# Fitting a nanobody to a secretion system protein

The nanobody covers a patch of helices and neighbouring loops on its target, a type II/IV secretion system protein from Sulfobacillus thermosulfidooxidans. The surface mixes hydrophobic side chains with charged ones. All structures here are computer models, and every effect on binding is predicted from them rather than measured.

Target: MTTTVSLSMWDLVDQQILSAETAYRLVTHVRQHHRLLVTGSSGTGKTTLLRALLHESLMPDQSVVIVQPLNEWPSLPGARDLRITGPLTMSTLDLVQTISPDYVIIDHEGDGSEILHAVVHHPYPGLLMTWNTGIQRDPAILKAWDLVVRCSRDVHYRRTVEIIHDMAIDNL

Starting binder: QVQLVESGGGLVQPGGRLRLSCAASGFNVGRTNMQWYRQSPGTERELVAAILTFIDEPDYGDSVKGRFTISRDNAKTTVYLEMNSLKPEDTATYYCSAYYGGVQYWGRGTQVTVSS

This is the structural model for those sequences.
Amino acid sequence: MTTTVSLSMWDLVDQQILSAETAYRLVTHVRQHHRLLVTGSSGTGKTTLLRALLHESLMPDQSVVIVQPLNEWPSLPGARDLRITGPLTMSTLDLVQTISPDYVIIDHEGDGSEILHAVVHHPYPGLLMTWNTGIQRDPAILKAWDLVVRCSRDVHYRRTVEIIHDMAIDNL
Amino acid sequence: QVQLVESGGGLVQPGGRLRLSCAASGFNVGRTNMQWYRQSPGTERELVAAILTFIDEPDYGDSVKGRFTISRDNAKTTVYLEMNSLKPEDTATYYCSAYYGGVQYWGRGTQVTVSS
């Protein structure tokens, strides 16, 4: 059986995209079904990071709903997954809440705060969402996320991952 | 080629103990999430224990906490399930499982029967 080979969290650590300690923090949050926002420009590895985190964290009996604008996510063998392809709308968010999966993936390229505010009205646990631009440091938006990371490239085009908000630490 | 081979099952009296082994090959056991599952006829497969990467503590099903211990020996590429204080309700086929390369692999299972 041929499967889509994606980079593991250990691959990302070995490539020095993030430290083992940062990987530990990320995986711990995801396994606790916390809410993660991954920010950064196109080509900085946001989707790669989400796939690695899900691969590392997902157990065989868990369900995943993937909301994507185009059908780009590979199959997730060993898990129950459901794909919703198309624009992200309030009725899509309501449907996902009704399905009540163990994880929700929103691999989205939105450009306005309306979608981030919509996520506040749908506080599912286990949400992993991408965002192509930086987020405002608005406390109301930050409260919606247990963890916010930034994917970027340095001057040598090497990918990096940085935690910029961690509710377990920052709200103590 | 990924292989998972369970052994150590058998017939034991209530209150007894068994040690299951899962010999693994084709991947790095120390960098892979490994689990034990069990299934009785007419029931769904249930998680018994998991030994995970990036987390120090194993995870256990509620019905086995305090009685079962999962461990791993990277040098022998083997995962163990130490089962103590066995009860008739622990009777099941026990499966070793590994999630590797986006694929969930399963062994063929080993039978544990707890009966007087």

Residues are numbered sequentially along each chain, not by an antibody scheme. Both chains have an R31.

At the start, binder R31 in CDR1 rests on target W10 and forms a salt bridge with D14. In CDR2, binder F54 nestles among target M9, W10, A23, Y24, V27 and E56, while binder L52 and I55 lean on target R31. CDR3 reaches target H55 and P60. Each variant is made from, and compared with, the best design so far: the incumbent.

## Variant 1

What happens when the binder takes R to G at position 31 and I to T at position 55?

Result: A large predicted loss. The variant cannot be placed reliably on the target. Glycine has no side chain to meet target W10 and D14, and threonine offers target R31 less nonpolar surface than isoleucine. Either could be responsible.

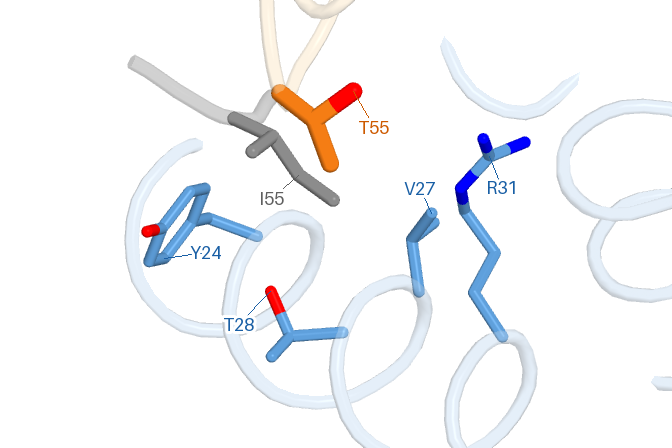
I to T at binder position 55, with the old side chain gray, the new one orange, and target Y24, V27, T28 and R31 blue. Each close-up shows one of several predicted models, with close polar atoms joined by dashes; some don't hold up in repeat predictions, and the text doesn't count them.

## Variant 2

How does the binder fare with R to Q at position 31 and L to N at position 52?

Result: A loss is predicted, with no dependable model of the complex. Glutamine lacks the charge that pairs with target D14, and asparagine replaces a hydrophobic neighbour of target R31 with a polar amide. Both may contribute.

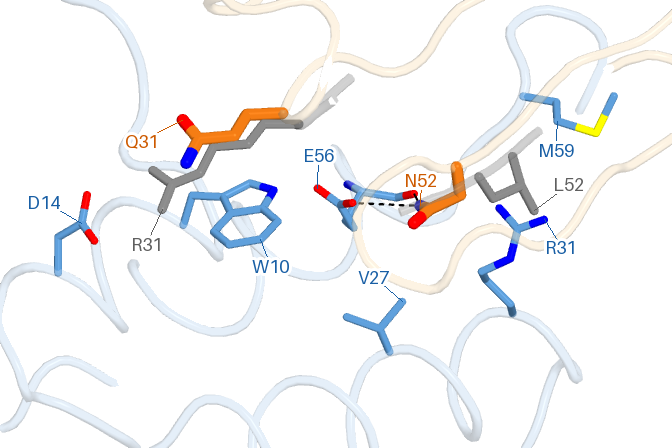
R to Q at binder position 31 and L to N at position 52, with target W10, D14, R31 and M59.

## Variant 3

What follows from R to V at position 31 with T to E at position 53?

Result: The predicted loss is large, and the binder's placement is uncertain. Valine cannot form a salt bridge with target D14. Binder T53 hydrogen-bonds to target E56 in the incumbent, so glutamate there may bring two negative charges together.

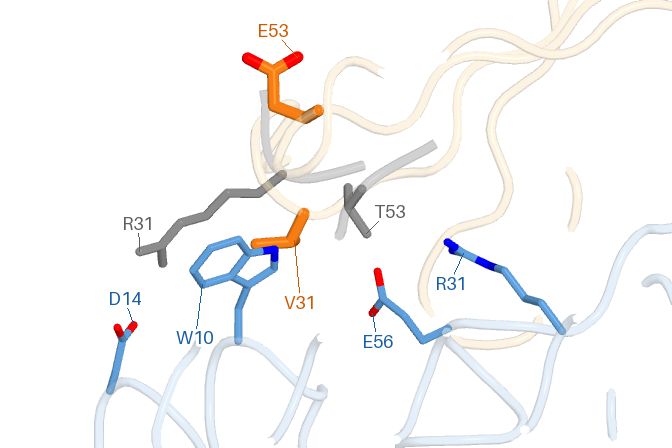
R to V at binder position 31 and T to E at position 53, overlaid on the incumbent's pose, with target W10, D14, R31 and E56.

## Variant 4

What if R to V at position 31 is paired with L to N at position 52?

Result: This pair brings a large predicted loss, with no trustworthy contacts to inspect. It differs from variant 2 only at position 31 and fares worse, suggesting that short, branched valine replaces arginine beside target W10 less well than glutamine does.

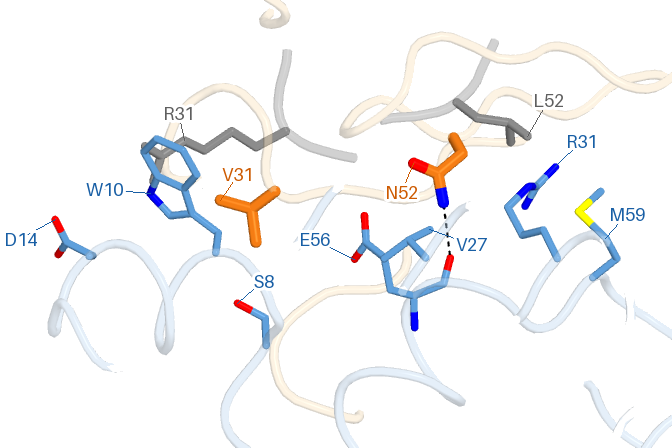
R to V at binder position 31 and L to N at position 52, with target W10, D14, R31 and M59.

## Variant 5

In CDR3, what is the effect of G to R at position 102 and Q to E at position 104?

Result: A large loss is predicted. In the incumbent, the backbone of binder G102 hydrogen-bonds to target H55, and binder Q104 lies against target P60. Both mutations add charge, but without a credible bound structure the cause stays open.

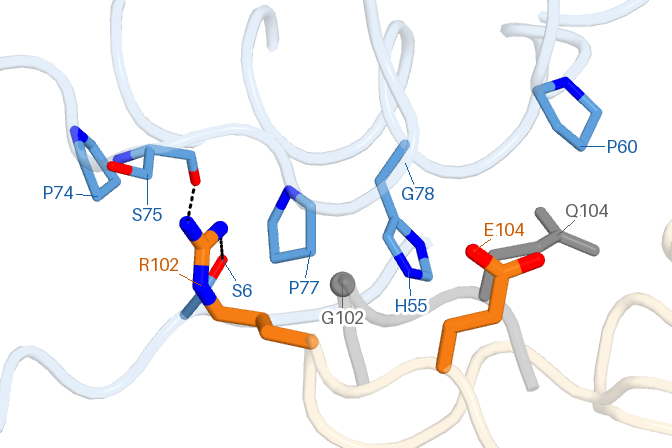
G to R at binder position 102 and Q to E at position 104, with target H55, P60 and P77.

## Variant 6

How do T to G at position 53 and I to P at position 55 affect the design?

Result: They give a large predicted loss and no well-defined complex. Glycine removes the hydroxyl available to target E56, and proline replaces a side chain resting on target R31. Together they may also reshape CDR2, since glycine loosens a backbone and proline constrains it.

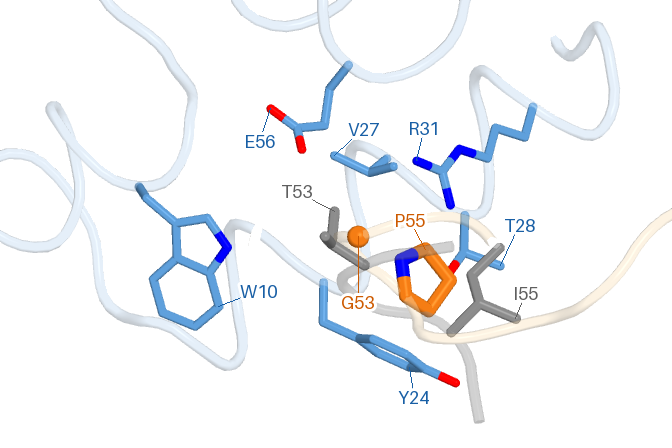
T to G at binder position 53 and I to P at position 55, with target W10, Y24, R31 and E56.

## Variant 7

What comes of R to T at position 31 and F to Y at position 54?

Result: A large predicted loss leaves the starting design as incumbent. No reliable binding mode emerges. Threonine gives up the charge facing target D14, and tyrosine's hydroxyl may fit poorly in the largely hydrophobic pocket around target M9, W10 and A23.

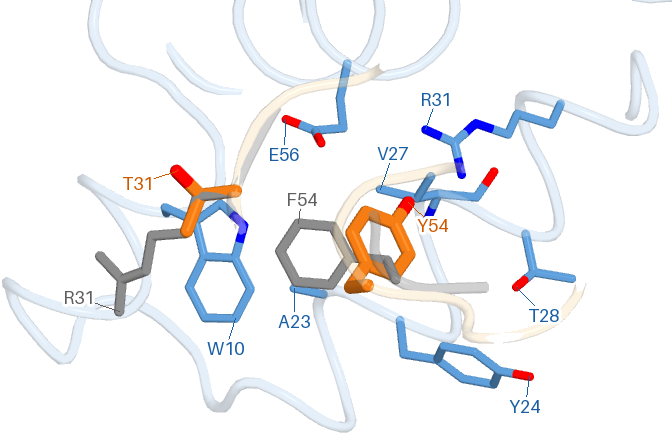
R to T at binder position 31 and F to Y at position 54, overlaid on the incumbent's pose, with target W10, A23, Y24 and V27.

## Variant 8

What happens with L to F at position 52 and F to M at position 54?

Result: A large predicted gain, and both mutations are carried forward. Binder F52 keeps the contact with target R31 and also reaches M59. Binder M54 still meets target M9, W10, A23 and E56, but not Y24 or V27. Plausibly, the broad ring spans two target side chains while flexible methionine adapts to the pocket, though their contributions cannot be separated.

Elsewhere, binder I55 picks up target Y24. Binder N33 and Y37 gain hydrogen bonds to target E56 and D61 respectively, while binder T53 loses its bond to E56.

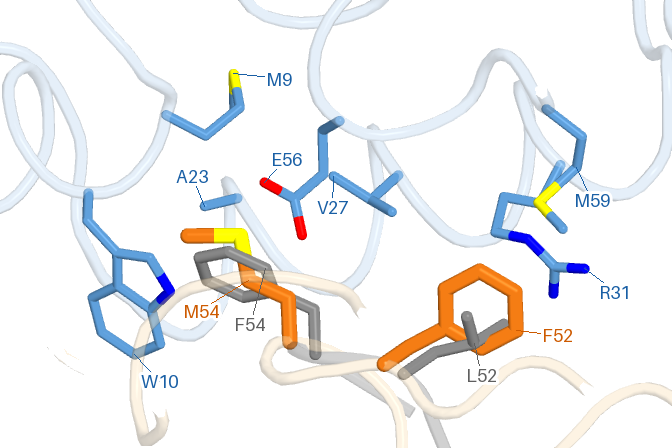
L to F at binder position 52 and F to M at position 54, with target M9, W10, A23, R31 and M59.

## Variant 9

How does the incumbent respond to V to F at position 29 and T to A at position 53?

Result: With a predicted gain, so this variant takes over. Binder position 29 has no consistent target contact before or after. Binder T53, which by now hydrogen-bonds to target W10, becomes an alanine that only grazes it.

The backbone of binder R31 gains a hydrogen bond to target W10, and binder F52 and M54 reach target S57 and V27 respectively. Against that, the new hydrogen bonds of binder N33 and Y37 disappear, and binder Q35 leaves target M59. The loops may settle better, but these mixed changes offer no clear explanation.

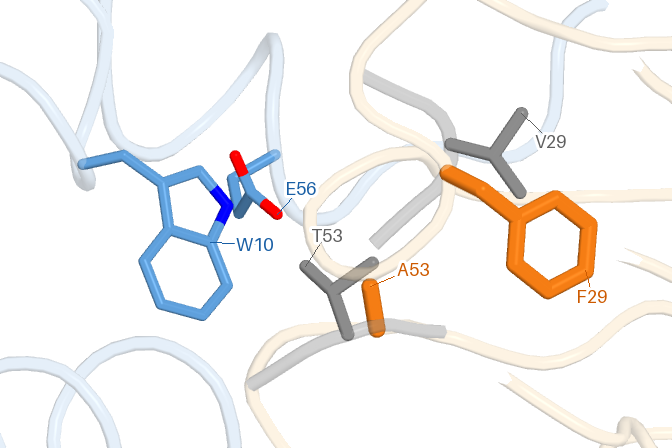
V to F at binder position 29 and T to A at position 53, with target W10 and E56.

## Variant 10

What is the effect of I to E at position 55 and Y to L at position 99?

Result: The predicted loss is large, and the complex cannot be modelled with confidence. Binder I55 sits against target Y24, V27, T28 and R31, a partly hydrophobic surface that may disfavor a carboxylate despite the arginine. Binder Y99 contacts target H55 and P77 and hydrogen-bonds to the P77 backbone, a bond leucine's side chain cannot make.

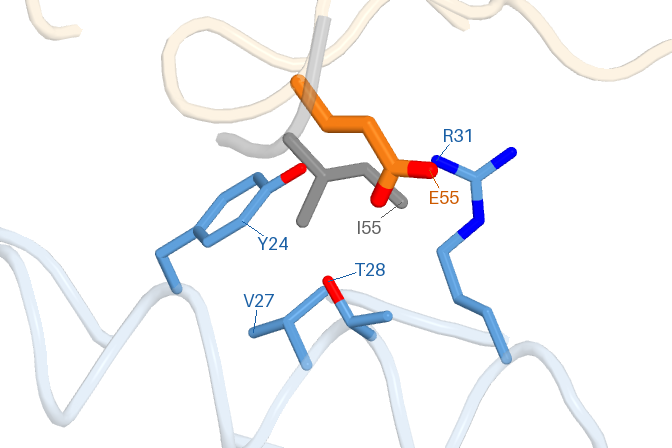
I to E at binder position 55, with target Y24, V27, T28 and R31.

## Variant 11

What about I to V at position 55 and Y to I at position 99?

Result: A gain is predicted, and both mutations enter the incumbent. Binder V55 retains only target Y24 and V27, and binder I99 only target P77. Meanwhile, binder E57 forms a salt bridge with target R31, and binder Q35 meets target P60. The smaller hydrophobic residues may preserve useful packing while giving their neighbours room.

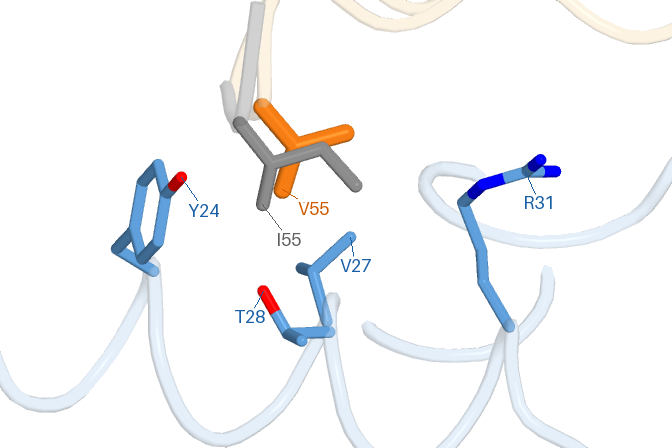
I to V at binder position 55, with target Y24, V27, T28 and R31.

## Variant 12

How does the design fare with F to W at position 52 and I to D at position 99?

Result: It takes a large predicted loss. Binder W52 keeps target R31, S57, L58 and M59 and adds E56, but binder D99 leaves target P77 and only brushes H55. Binder N33 shifts its hydrogen bond from the backbone of target E56 to the side chain, and binder V55 gains target R31. Binder Q35 and L47 lose target P60 and D61 respectively. The bigger ring may displace the binder, or aspartate may suit the nonpolar proline poorly.

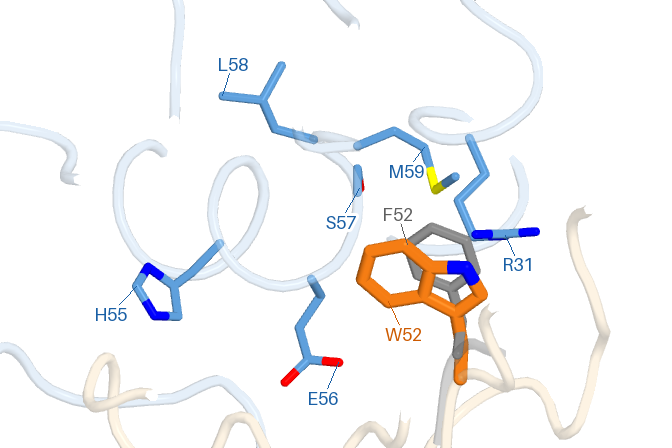
F to W at binder position 52, with target R31, E56, S57, L58 and M59.

## Variant 13

What follows from G to K at position 30 and G to L at position 102?

Result: Predicted binding is essentially unchanged, and the incumbent stays. Binder G30 skims target W10, whereas K30 finds no lasting partner. Binder position 102 trades a faint touch on target P77 for packing against S6. Both sites appear peripheral in this design.

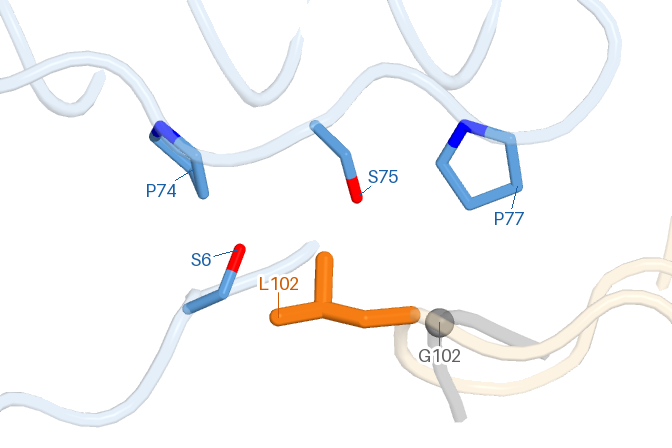
G to L at binder position 102, with target S6, P74, S75 and P77.

## Variant 14

What happens with G to Y at position 30 and F to Y at position 52?

Result: A large loss is predicted. Binder Y30 has no stable contact, where glycine skims target W10. Binder Y52 stays on target R31 and hydrogen-bonds to it, but lets go of S57, L58 and M59. Binder A50 also loses target M59. Although binder V55 gains target R31, binder E57 exchanges its salt bridge to that arginine for a backbone hydrogen bond. The hydroxyl at position 52 may disrupt this cluster, though an effect of Y30 cannot be excluded.

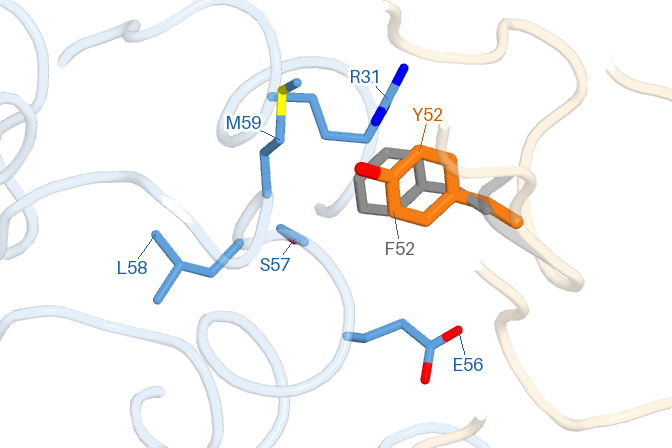
F to Y at binder position 52, with target R31, S57, L58 and M59.

## Variant 15

What comes of N to H at position 33 and F to I at position 52?

Result: The pair produces a large predicted loss. Binder H33 keeps the hydrogen bond to the backbone of target E56, presses against that residue and adds a bond to the H55 backbone. Binder I52 holds target R31 and M59 but loses S57 and L58, and binder I99 comes off target P77. The lost packing may outweigh the extra bond.

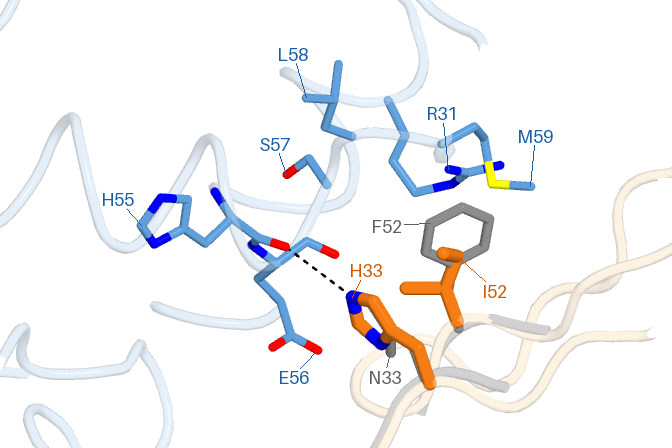
N to H at binder position 33 and F to I at position 52, with target R31, H55, E56 and M59.

## The best design

Variant 11 is the best overall, with a large predicted gain over the start and a confidently modelled interface. Its new residues are F29, F52, A53, M54, V55 and I99.

Final binder: QVQLVESGGGLVQPGGRLRLSCAASGFNFGRTNMQWYRQSPGTERELVAAIFAMVDEPDYGDSVKGRFTISRDNAKTTVYLEMNSLKPEDTATYYCSAIYGGVQYWGRGTQVTVSS

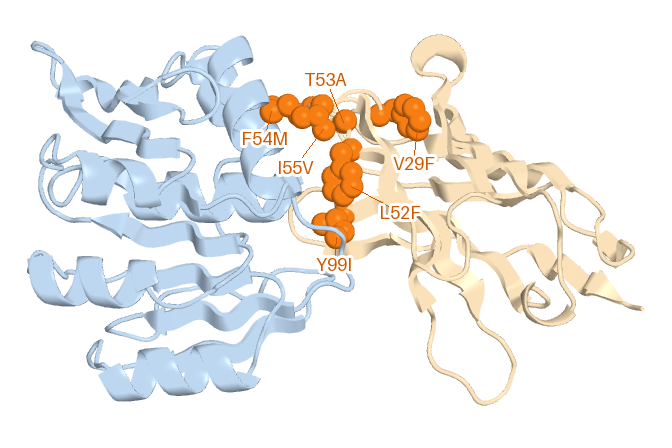
The whole final complex, with the target pale blue, the binder pale orange and side chains that differ from the start as orange spheres.

## What this target wants

The predictions favor a hydrophobic CDR2 core: phenylalanine at binder position 52 across target R31 and S57 to M59, methionine at 54 against target M9, W10 and A23, and valine at 55 on target Y24 and V27. A small alanine at binder position 53 fits alongside, and isoleucine at 99 covers target P77. Binder Q35, L47 and A50 pack along the target's M59 to D61 loop.

Polar contacts surround this core. Binder R31 engages target W10 and D14, binder N33 bonds to the backbone of target E56, and the acidic binder E57 and D59 pair with target R31.

Because the mutations come in pairs, single-position preferences remain inferences. The predictions disfavor variants that replace binder R31, put polar residues or proline at 55, place aspartate or leucine at 99, or exchange F52 for tryptophan, tyrosine or isoleucine. They favor well-fitted nonpolar side chains and intact salt bridges over extra hydrogen bonds that come at the cost of packing.